Engineer: The target is UPF0250 protein CMP07_13270 from Gammaproteobacteria: MNIKLDTEGALEFPCRYPVKAMTHARERALDQVITAIANQGADPDRASVTVRPSRNGRFQSITVEVHAQSRTQLESVYSSLRALDVVVMTL

The starting antibody Fv, numbered sequentially along each chain, is: VH: QVQLVQSGAEVKKPGASVKVSCKASGYTFTDYNINWVRQATGQGLEWMGWMDPEDGNTGYAQKFQGRVTMTRNTSISTAYMELSSLRSEDTAVYYCARGQGDDFFFTDFILEVWGQGTTVTVSS VL: QSVLTQPPSVSAAPGQKVTISCSGSSSNTGGYLFYWYQQLPGTAPKLLIYSNSYRASGIPDRFSGSKSGTSATLGITGLQTGDEADYYCGTLLSVSTRTAVFGGGTKLTVL

Predicted structure:
Amino acid sequence: MNIKLDTEGALEFPCRYPVKAMTHARERALDQVITAIANQGADPDRASVTVRPSRNGRFQSITVEVHAQSRTQLESVYSSLRALDVVVMTL
Amino acid sequence: QVQLVQSGAEVKKPGASVKVSCKASGYTFTDYNINWVRQATGQGLEWMGWMDPEDGNTGYAQKFQGRVTMTRNTSISTAYMELSSLRSEDTAVYYCARGQGDDFFFTDFILEVWGQGTTVTVSS
Amino acid sequence: QSVLTQPPSVSAAPGQKVTISCSGSSSNTGGYLFYWYQQLPGTAPKLLIYSNSYRASGIPDRFSGSKSGTSATLGITGLQTGDEADYYCGTLLSVSTRTAVFGGGTKLTVL
Repeated sequence: MNIKLDTEGALEFPCRYPVKAMTHARERALDQVITAIANQGADPDRASVTVRPSRNGRFQSITVEVHAQSRTQLESVYSSLRALDVVVMTL
Repeated sequence: QVQLVQSGAEVKKPGASVKVSCKASGYTFTDYNINWVRQATGQGLEWMGWMDPEDGNTGYAQKFQGRVTMTRNTSISTAYMELSSLRSEDTAVYYCARGQGDDFFFTDFILEVWGQGTTVTVSS
Repeated sequence: QSVLTQPPSVSAAPGQKVTISCSGSSSNTGGYLFYWYQQLPGTAPKLLIYSNSYRASGIPDRFSGSKSGTSATLGITGLQTGDEADYYCGTLLSVSTRTAVFGGGTKLTVL
């Protein structure tokens, strides 16, 4: 599994894609993010998870690789993440 | 005691400029953006822009682009907002406000601390 | 014209519950973040709610916020005469230009 780009920029599906969510620094935030991704069938890779706290610790960014079968599935992952109360922003 | 204290009321004629000051205390001035917000009598809040005291960078609302200048003097922990070519519609209370500032940019817009406001009256 | 639409006024009796809506566009640049401010007569605004539902320090839990799609709601229960104020929602308008906007405001009258 790999991130594949044709011609320098276009995503080819299926692919592994790094999804980033900026959340409040809550104990359950990671579990909620992983669950939201899994519910869309996008197979979140728990070993790929990185969590980086903000300077004052009120927020964090969570990056996790997902296995996306299509652009539509990847879009549904982002929509599901944005619906989480703990999620502030997605990239 | 994080605090923002603004300069006193101003009365100006159309076409003049006004410069409102906002003195910060109780925190490291250069670590947090200052936003400016105005409110005409009986009207809603109107966001004008932000200024980063560390480097002096700014971002202005489109409506004020070309008429507003936001600056600072870091040695006295003071932010300034200058509005030129004043019109009667610029009559308002002008506020400075500081964001939460937790190094993700969106926290700069969570306005936790507000100055007391400065009334600017533009009349002929 | 405001990007964020609020009703001009709402009213309710002491002890009652009221909700104040804030309607935004369907577009989003990374997440739709709503903030709520209370402005008591003759005073500067005061932060109530940030990031849709999180209360600012010192705000009692009878104030609540929520988001549904591109809309946000401020809820106030156990209304007190001291809650009579103007209420503003705000949001981050553009990530790339780092700009913000307020809703038009809602006057709450406690009868």

Analyst: Every structure and outcome here is a computed prediction, not a laboratory measurement.

Engineer: In CDR-H3, heavy-chain D102 hydrogen-bonds to the target's S54–R58 stretch, and F104 rests against target S54, F59 and Q60. Will D102Q+F104E let the binder engage more strongly?

Analyst: No, less strongly, the prediction says. Neither new residue can be placed reliably, so contacts cannot show which edit is responsible.

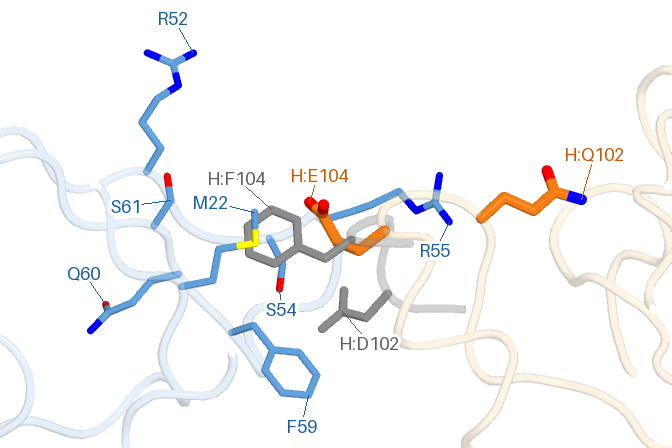
Heavy-chain D102Q+F104E is overlaid on the earlier pose near target S54, R55 and F59, with old side chains gray, new ones orange and target residues blue. Here and below, any dashes link polar atoms that lie close in one sampled model; some don't hold up in repeat predictions, and the text doesn't count them.

Engineer: Light-chain Y54 in CDR-L2 lies against target H24 and R26, while L92 in CDR-L3 grazes target M89. Is Y54D+L92Q a stronger binder, a weaker binder or no change?

Analyst: A weaker binder, as modelled, with both placements uncertain. Losing the tyrosine ring may matter, but the edits cannot be separated.

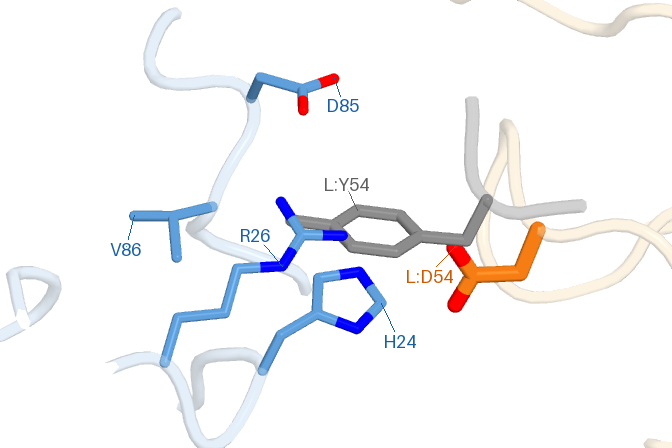
Light-chain Y54D is shown with target H24, R26, D85 and V86.

Engineer: Heavy-chain D102E + light-chain Y32E changes the aspartate at target S54–R58 and a CDR-L1 tyrosine without a steady partner. Does this candidate bind more tightly or more loosely?

Analyst: More tightly in the prediction, so it becomes the incumbent. Heavy-chain E102 adds a salt bridge to target R58 and a hydrogen bond to target G57's backbone, while light-chain E32 finds no lasting contact. The longer acid plausibly reaches better, though neither edit is isolated.

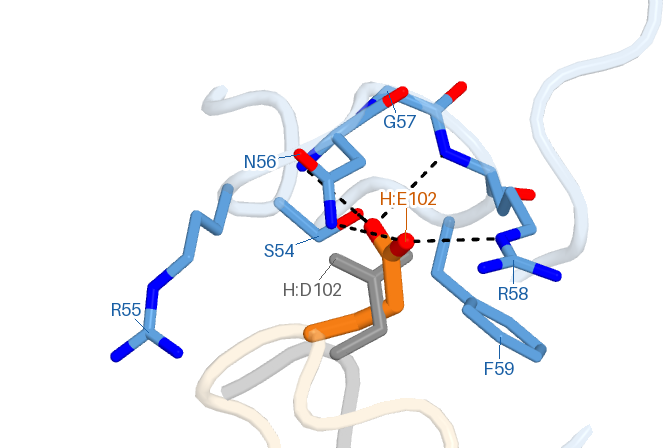
Heavy-chain D102E is shown with target S54 through F59.

Engineer: Light-chain V95 in CDR-L3 touches target M89. Will V95Y strengthen engagement?

Analyst: No, predicted binding weakens. The tyrosine's position is unresolved, so crowding by the larger ring is only a guess.

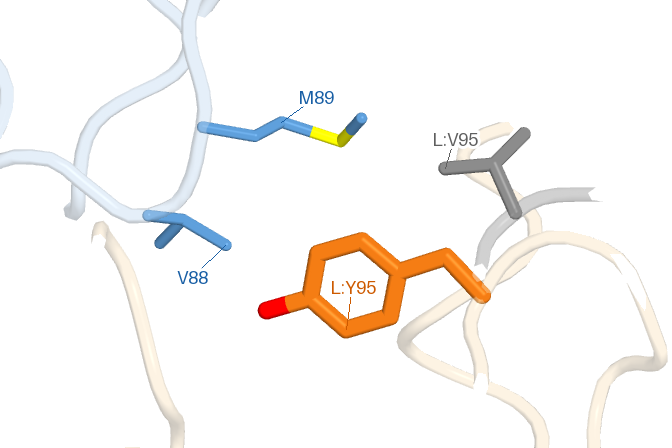
Light-chain V95Y is shown with target V88 and M89.

Engineer: Heavy-chain Q100 in CDR-H3 leans on target R58. How does Q100H sort: stronger, weaker or unchanged?

Analyst: Much weaker, as computed. Histidine has no dependable placement; perhaps its rigid ring fits poorly where a flexible chain lay.

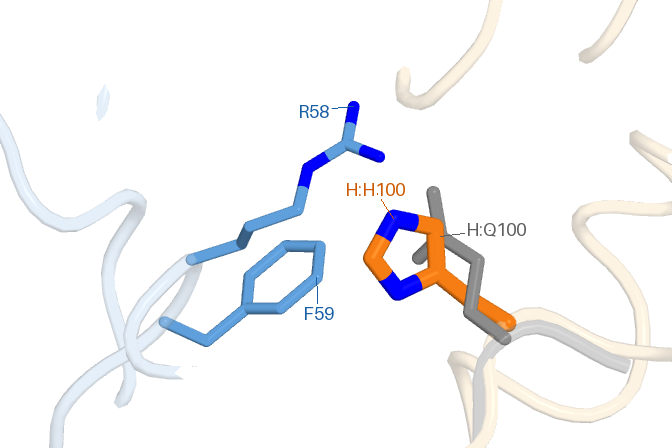
Heavy-chain Q100H is shown with target R58 and F59.

Engineer: Heavy-chain F104 now contacts target M22, R52, S54, F59, Q60 and S61. Is F104D tighter or looser than the incumbent?

Analyst: Far looser, by prediction, and the aspartate's position is uncertain. A small charged group probably cannot replace a ring covering so much surface.

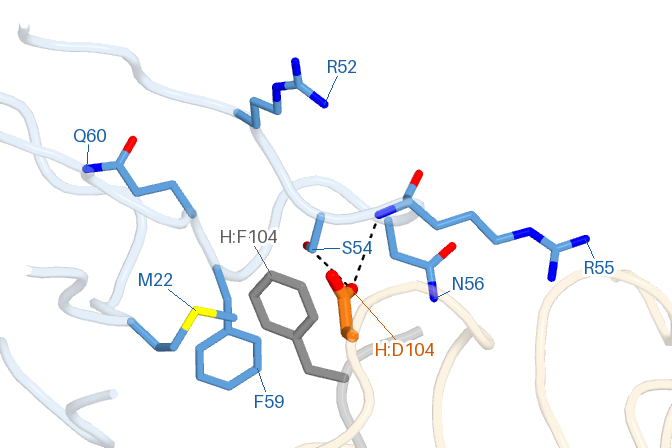
Heavy-chain F104D is shown with target M22, R52, S54, F59 and Q60.

Engineer: Next door, heavy-chain F105 sits against target M89. Will F105W engage more strongly?

Analyst: No, predicted strength is about the same, so F105 stays. Tryptophan also meets only target M89, suggesting its extra surface goes unused.

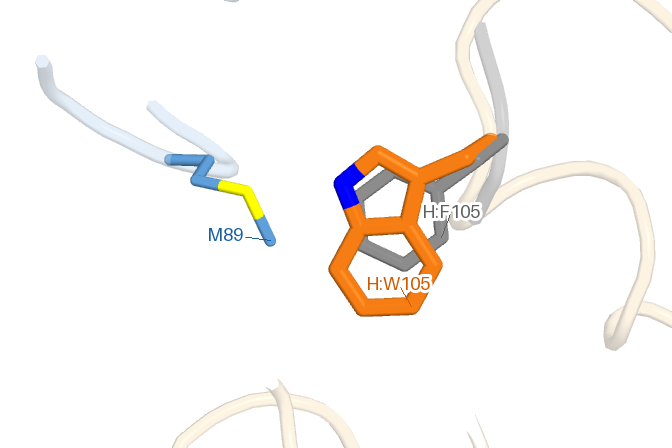
Heavy-chain F105W is shown with target M89.

Engineer: Heavy-chain Q100M replaces the glutamine against target R58. Stronger, weaker or no change?

Analyst: Stronger, as modelled, and it is carried forward. Methionine reaches both target R58 and F59, likely because it is flexible and nonpolar. Target N56 also gains a hydrogen bond from heavy-chain Y32 and loses one from heavy-chain E102.

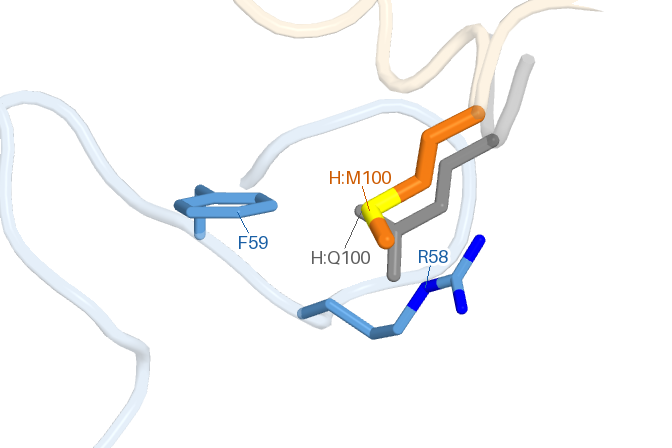
Heavy-chain Q100M is shown with target R58 and F59.

Engineer: Heavy-chain F106 nestles among target M22, F59, V88 and M89, and light-chain S53 hydrogen-bonds to target D85. Does F106Y+S53G bind more tightly or more loosely?

Analyst: Far more loosely in the prediction. Y106 loses target F59, G53 has no steady partner, and light-chain S51 loses its hydrogen bond to target H24. A hydroxyl may suit this greasy patch poorly, or glycine may loosen CDR-L2; either edit could be responsible.

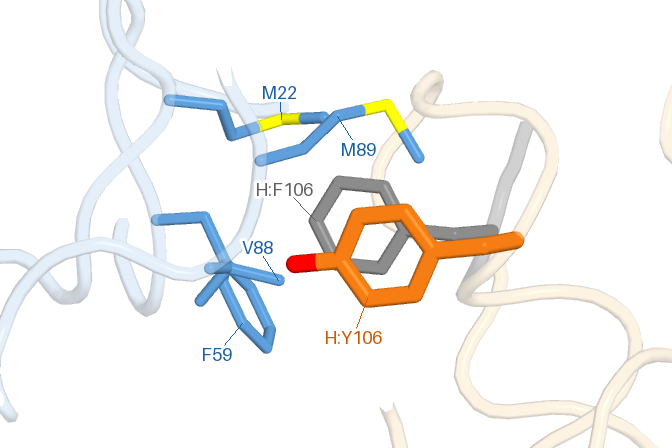
Heavy-chain F106Y is shown with target M22, F59, V88 and M89.

Engineer: Will heavy-chain F106W, on that same patch, engage the target more strongly?

Analyst: No, about as strongly, as computed, so the incumbent stands. Tryptophan keeps target M22, V88 and M89 but misses F59, and heavy-chain E102 loses hydrogen bonds to the target backbone. The larger ring may offset those losses.

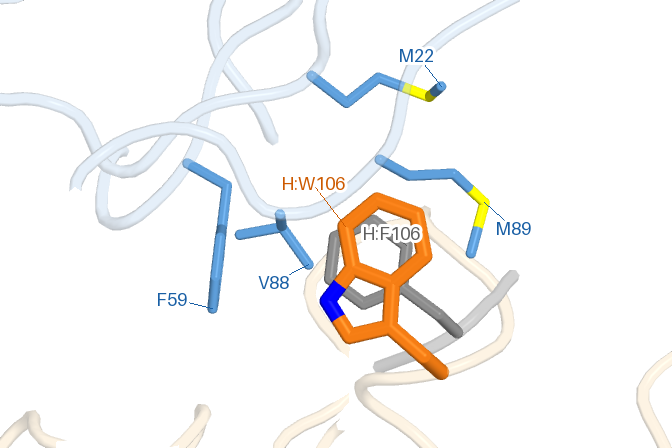
Heavy-chain F106W is shown with target M22, F59, V88 and M89.

Engineer: Heavy-chain E112 in CDR-H3 forms a salt bridge with target R58. Which bin takes E112Q: stronger, weaker or unchanged?

Analyst: Weaker, by prediction. Glutamine only brushes target R58, and light-chain S51 loses its bond to target H24. Since the side chains are similar in size, the missing charge is the likely cause.

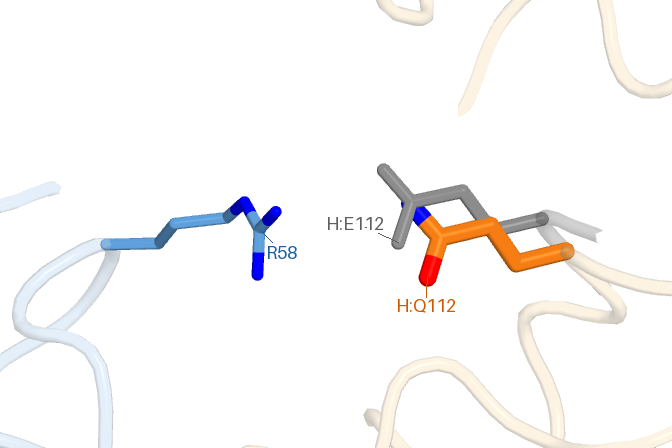
Heavy-chain E112Q is shown with target R58.

Engineer: Light-chain S51 in CDR-L2 touches and hydrogen-bonds to target H24. Is S51T tighter or looser than the incumbent?

Analyst: Tighter, as modelled, and it is kept. Threonine preserves the hydrogen bond and shifts its packing to target F59 and V88, while light-chain L33 gains target M89. The added methyl probably supplies nonpolar contact without sacrificing the hydroxyl.

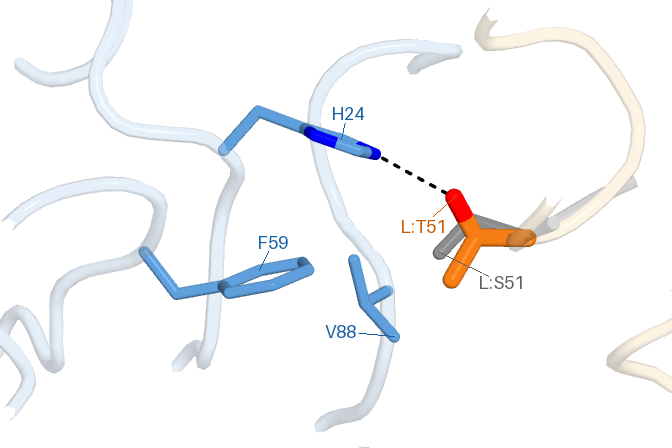
Light-chain S51T is shown with target H24, F59 and V88.

Engineer: Heavy-chain G101 bonds through its backbone to target R55, and heavy-chain F104 covers the surface around target F59. Will G101D+F104S strengthen engagement?

Analyst: No, predicted binding is far weaker. D101 bonds to target N56 instead, nearby hydrogen bonds rearrange, and S104 merely skims target M22 and S54. Losing the ring would fit the F104D result, though replacing glycine may also cost.

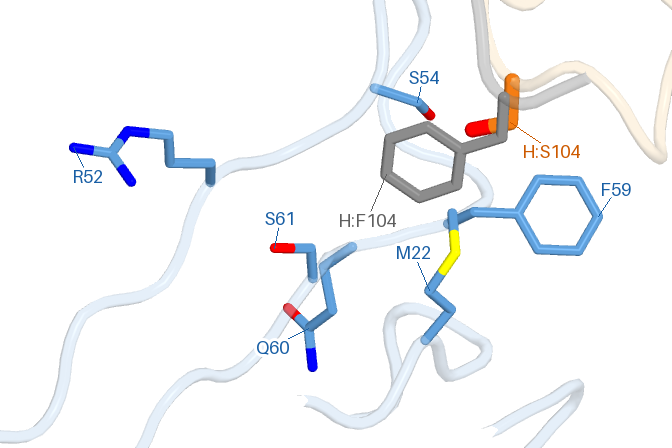
Heavy-chain F104S is shown with target M22, S54 and F59.

Engineer: Heavy-chain E102 hydrogen-bonds along the target's S54–R58 loop and pairs with its R58. Is E102M stronger, weaker or unchanged?

Analyst: Much weaker, as computed, with no reliable position for methionine. It has similar reach but no carboxylate, suggesting this site depends on polar bonds and charge.

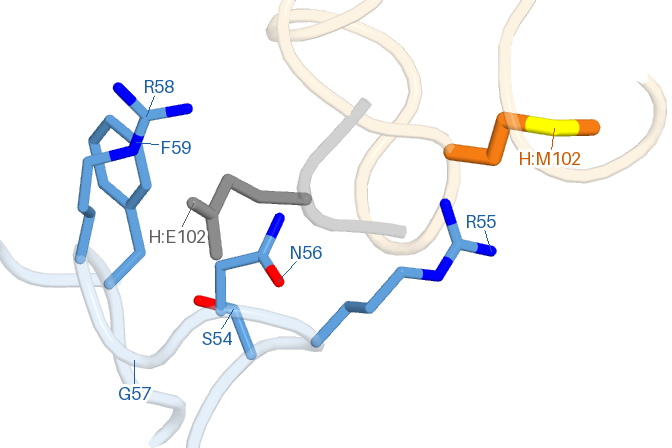
Heavy-chain E102M is overlaid on the earlier pose beside target S54 through F59.

Engineer: Heavy-chain F106 contacts target M22, F59, V88 and M89, and light-chain framework Y50 lies against target H24 and F59. Does F106W+Y50Q bind more tightly or more loosely?

Analyst: More tightly in the prediction, and both edits are kept. W106 holds the whole patch, including target F59, while Q50 only grazes target H24. Light-chain E32 gains a salt bridge to target R82 and heavy-chain M100 a backbone hydrogen bond to target R58, though light-chain S53 releases target D85. F106W alone changed little earlier, so removing the tyrosine may make room for tryptophan, but light-chain S51T has also arrived since.

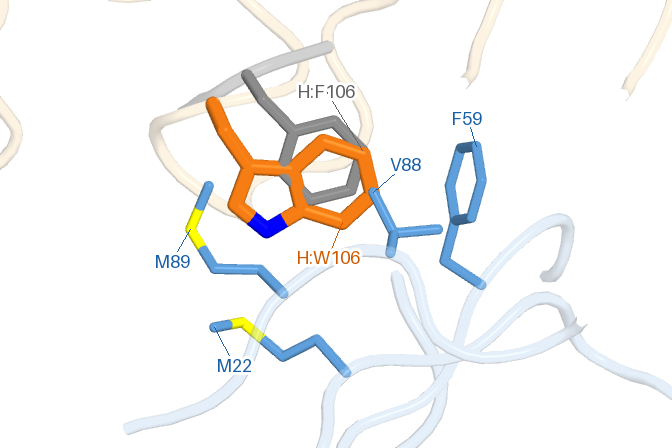
Heavy-chain F106W is shown with target M22, F59, V88 and M89.

Engineer: Which candidate is best overall?

Analyst: The one with heavy-chain Q100M+D102E+F106W and light-chain Y32E+Y50Q+S51T. It is predicted to bind far better than the start, with a confidently modelled interface: VH: QVQLVQSGAEVKKPGASVKVSCKASGYTFTDYNINWVRQATGQGLEWMGWMDPEDGNTGYAQKFQGRVTMTRNTSISTAYMELSSLRSEDTAVYYCARGMGEDFFWTDFILEVWGQGTTVTVSS VL: QSVLTQPPSVSAAPGQKVTISCSGSSSNTGGELFYWYQQLPGTAPKLLIQTNSYRASGIPDRFSGSKSGTSATLGITGLQTGDEADYYCGTLLSVSTRTAVFGGGTKLTVL

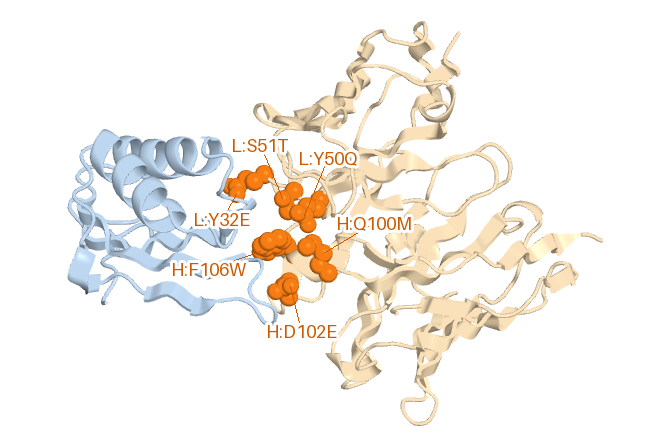
The final complex shows the target in pale blue and the binder in pale orange, with side chains that differ from the start as orange spheres.

Engineer: What does this target want from a binder?

Analyst: The predictions favor a CDR-H3 that meets the target's S54–R58 loop with acids: glutamate at heavy-chain 102 and 112. For the hydrophobic surface of target M22, F59, V88 and M89, they favor heavy-chain phenylalanine at 104, phenylalanine or tryptophan at 105 and 106, and flexible methionine at 100. Light-chain T51 offers both a hydrogen bond and packing, and light-chain Q50 is favored together with heavy-chain W106.

They disfavor neutralizing those acids, small or charged residues at heavy-chain 104, histidine at heavy-chain 100 and tyrosine at light-chain 95. Heavy-chain Y106 and light-chain G53 and D54 are suspect too, but only from paired edits.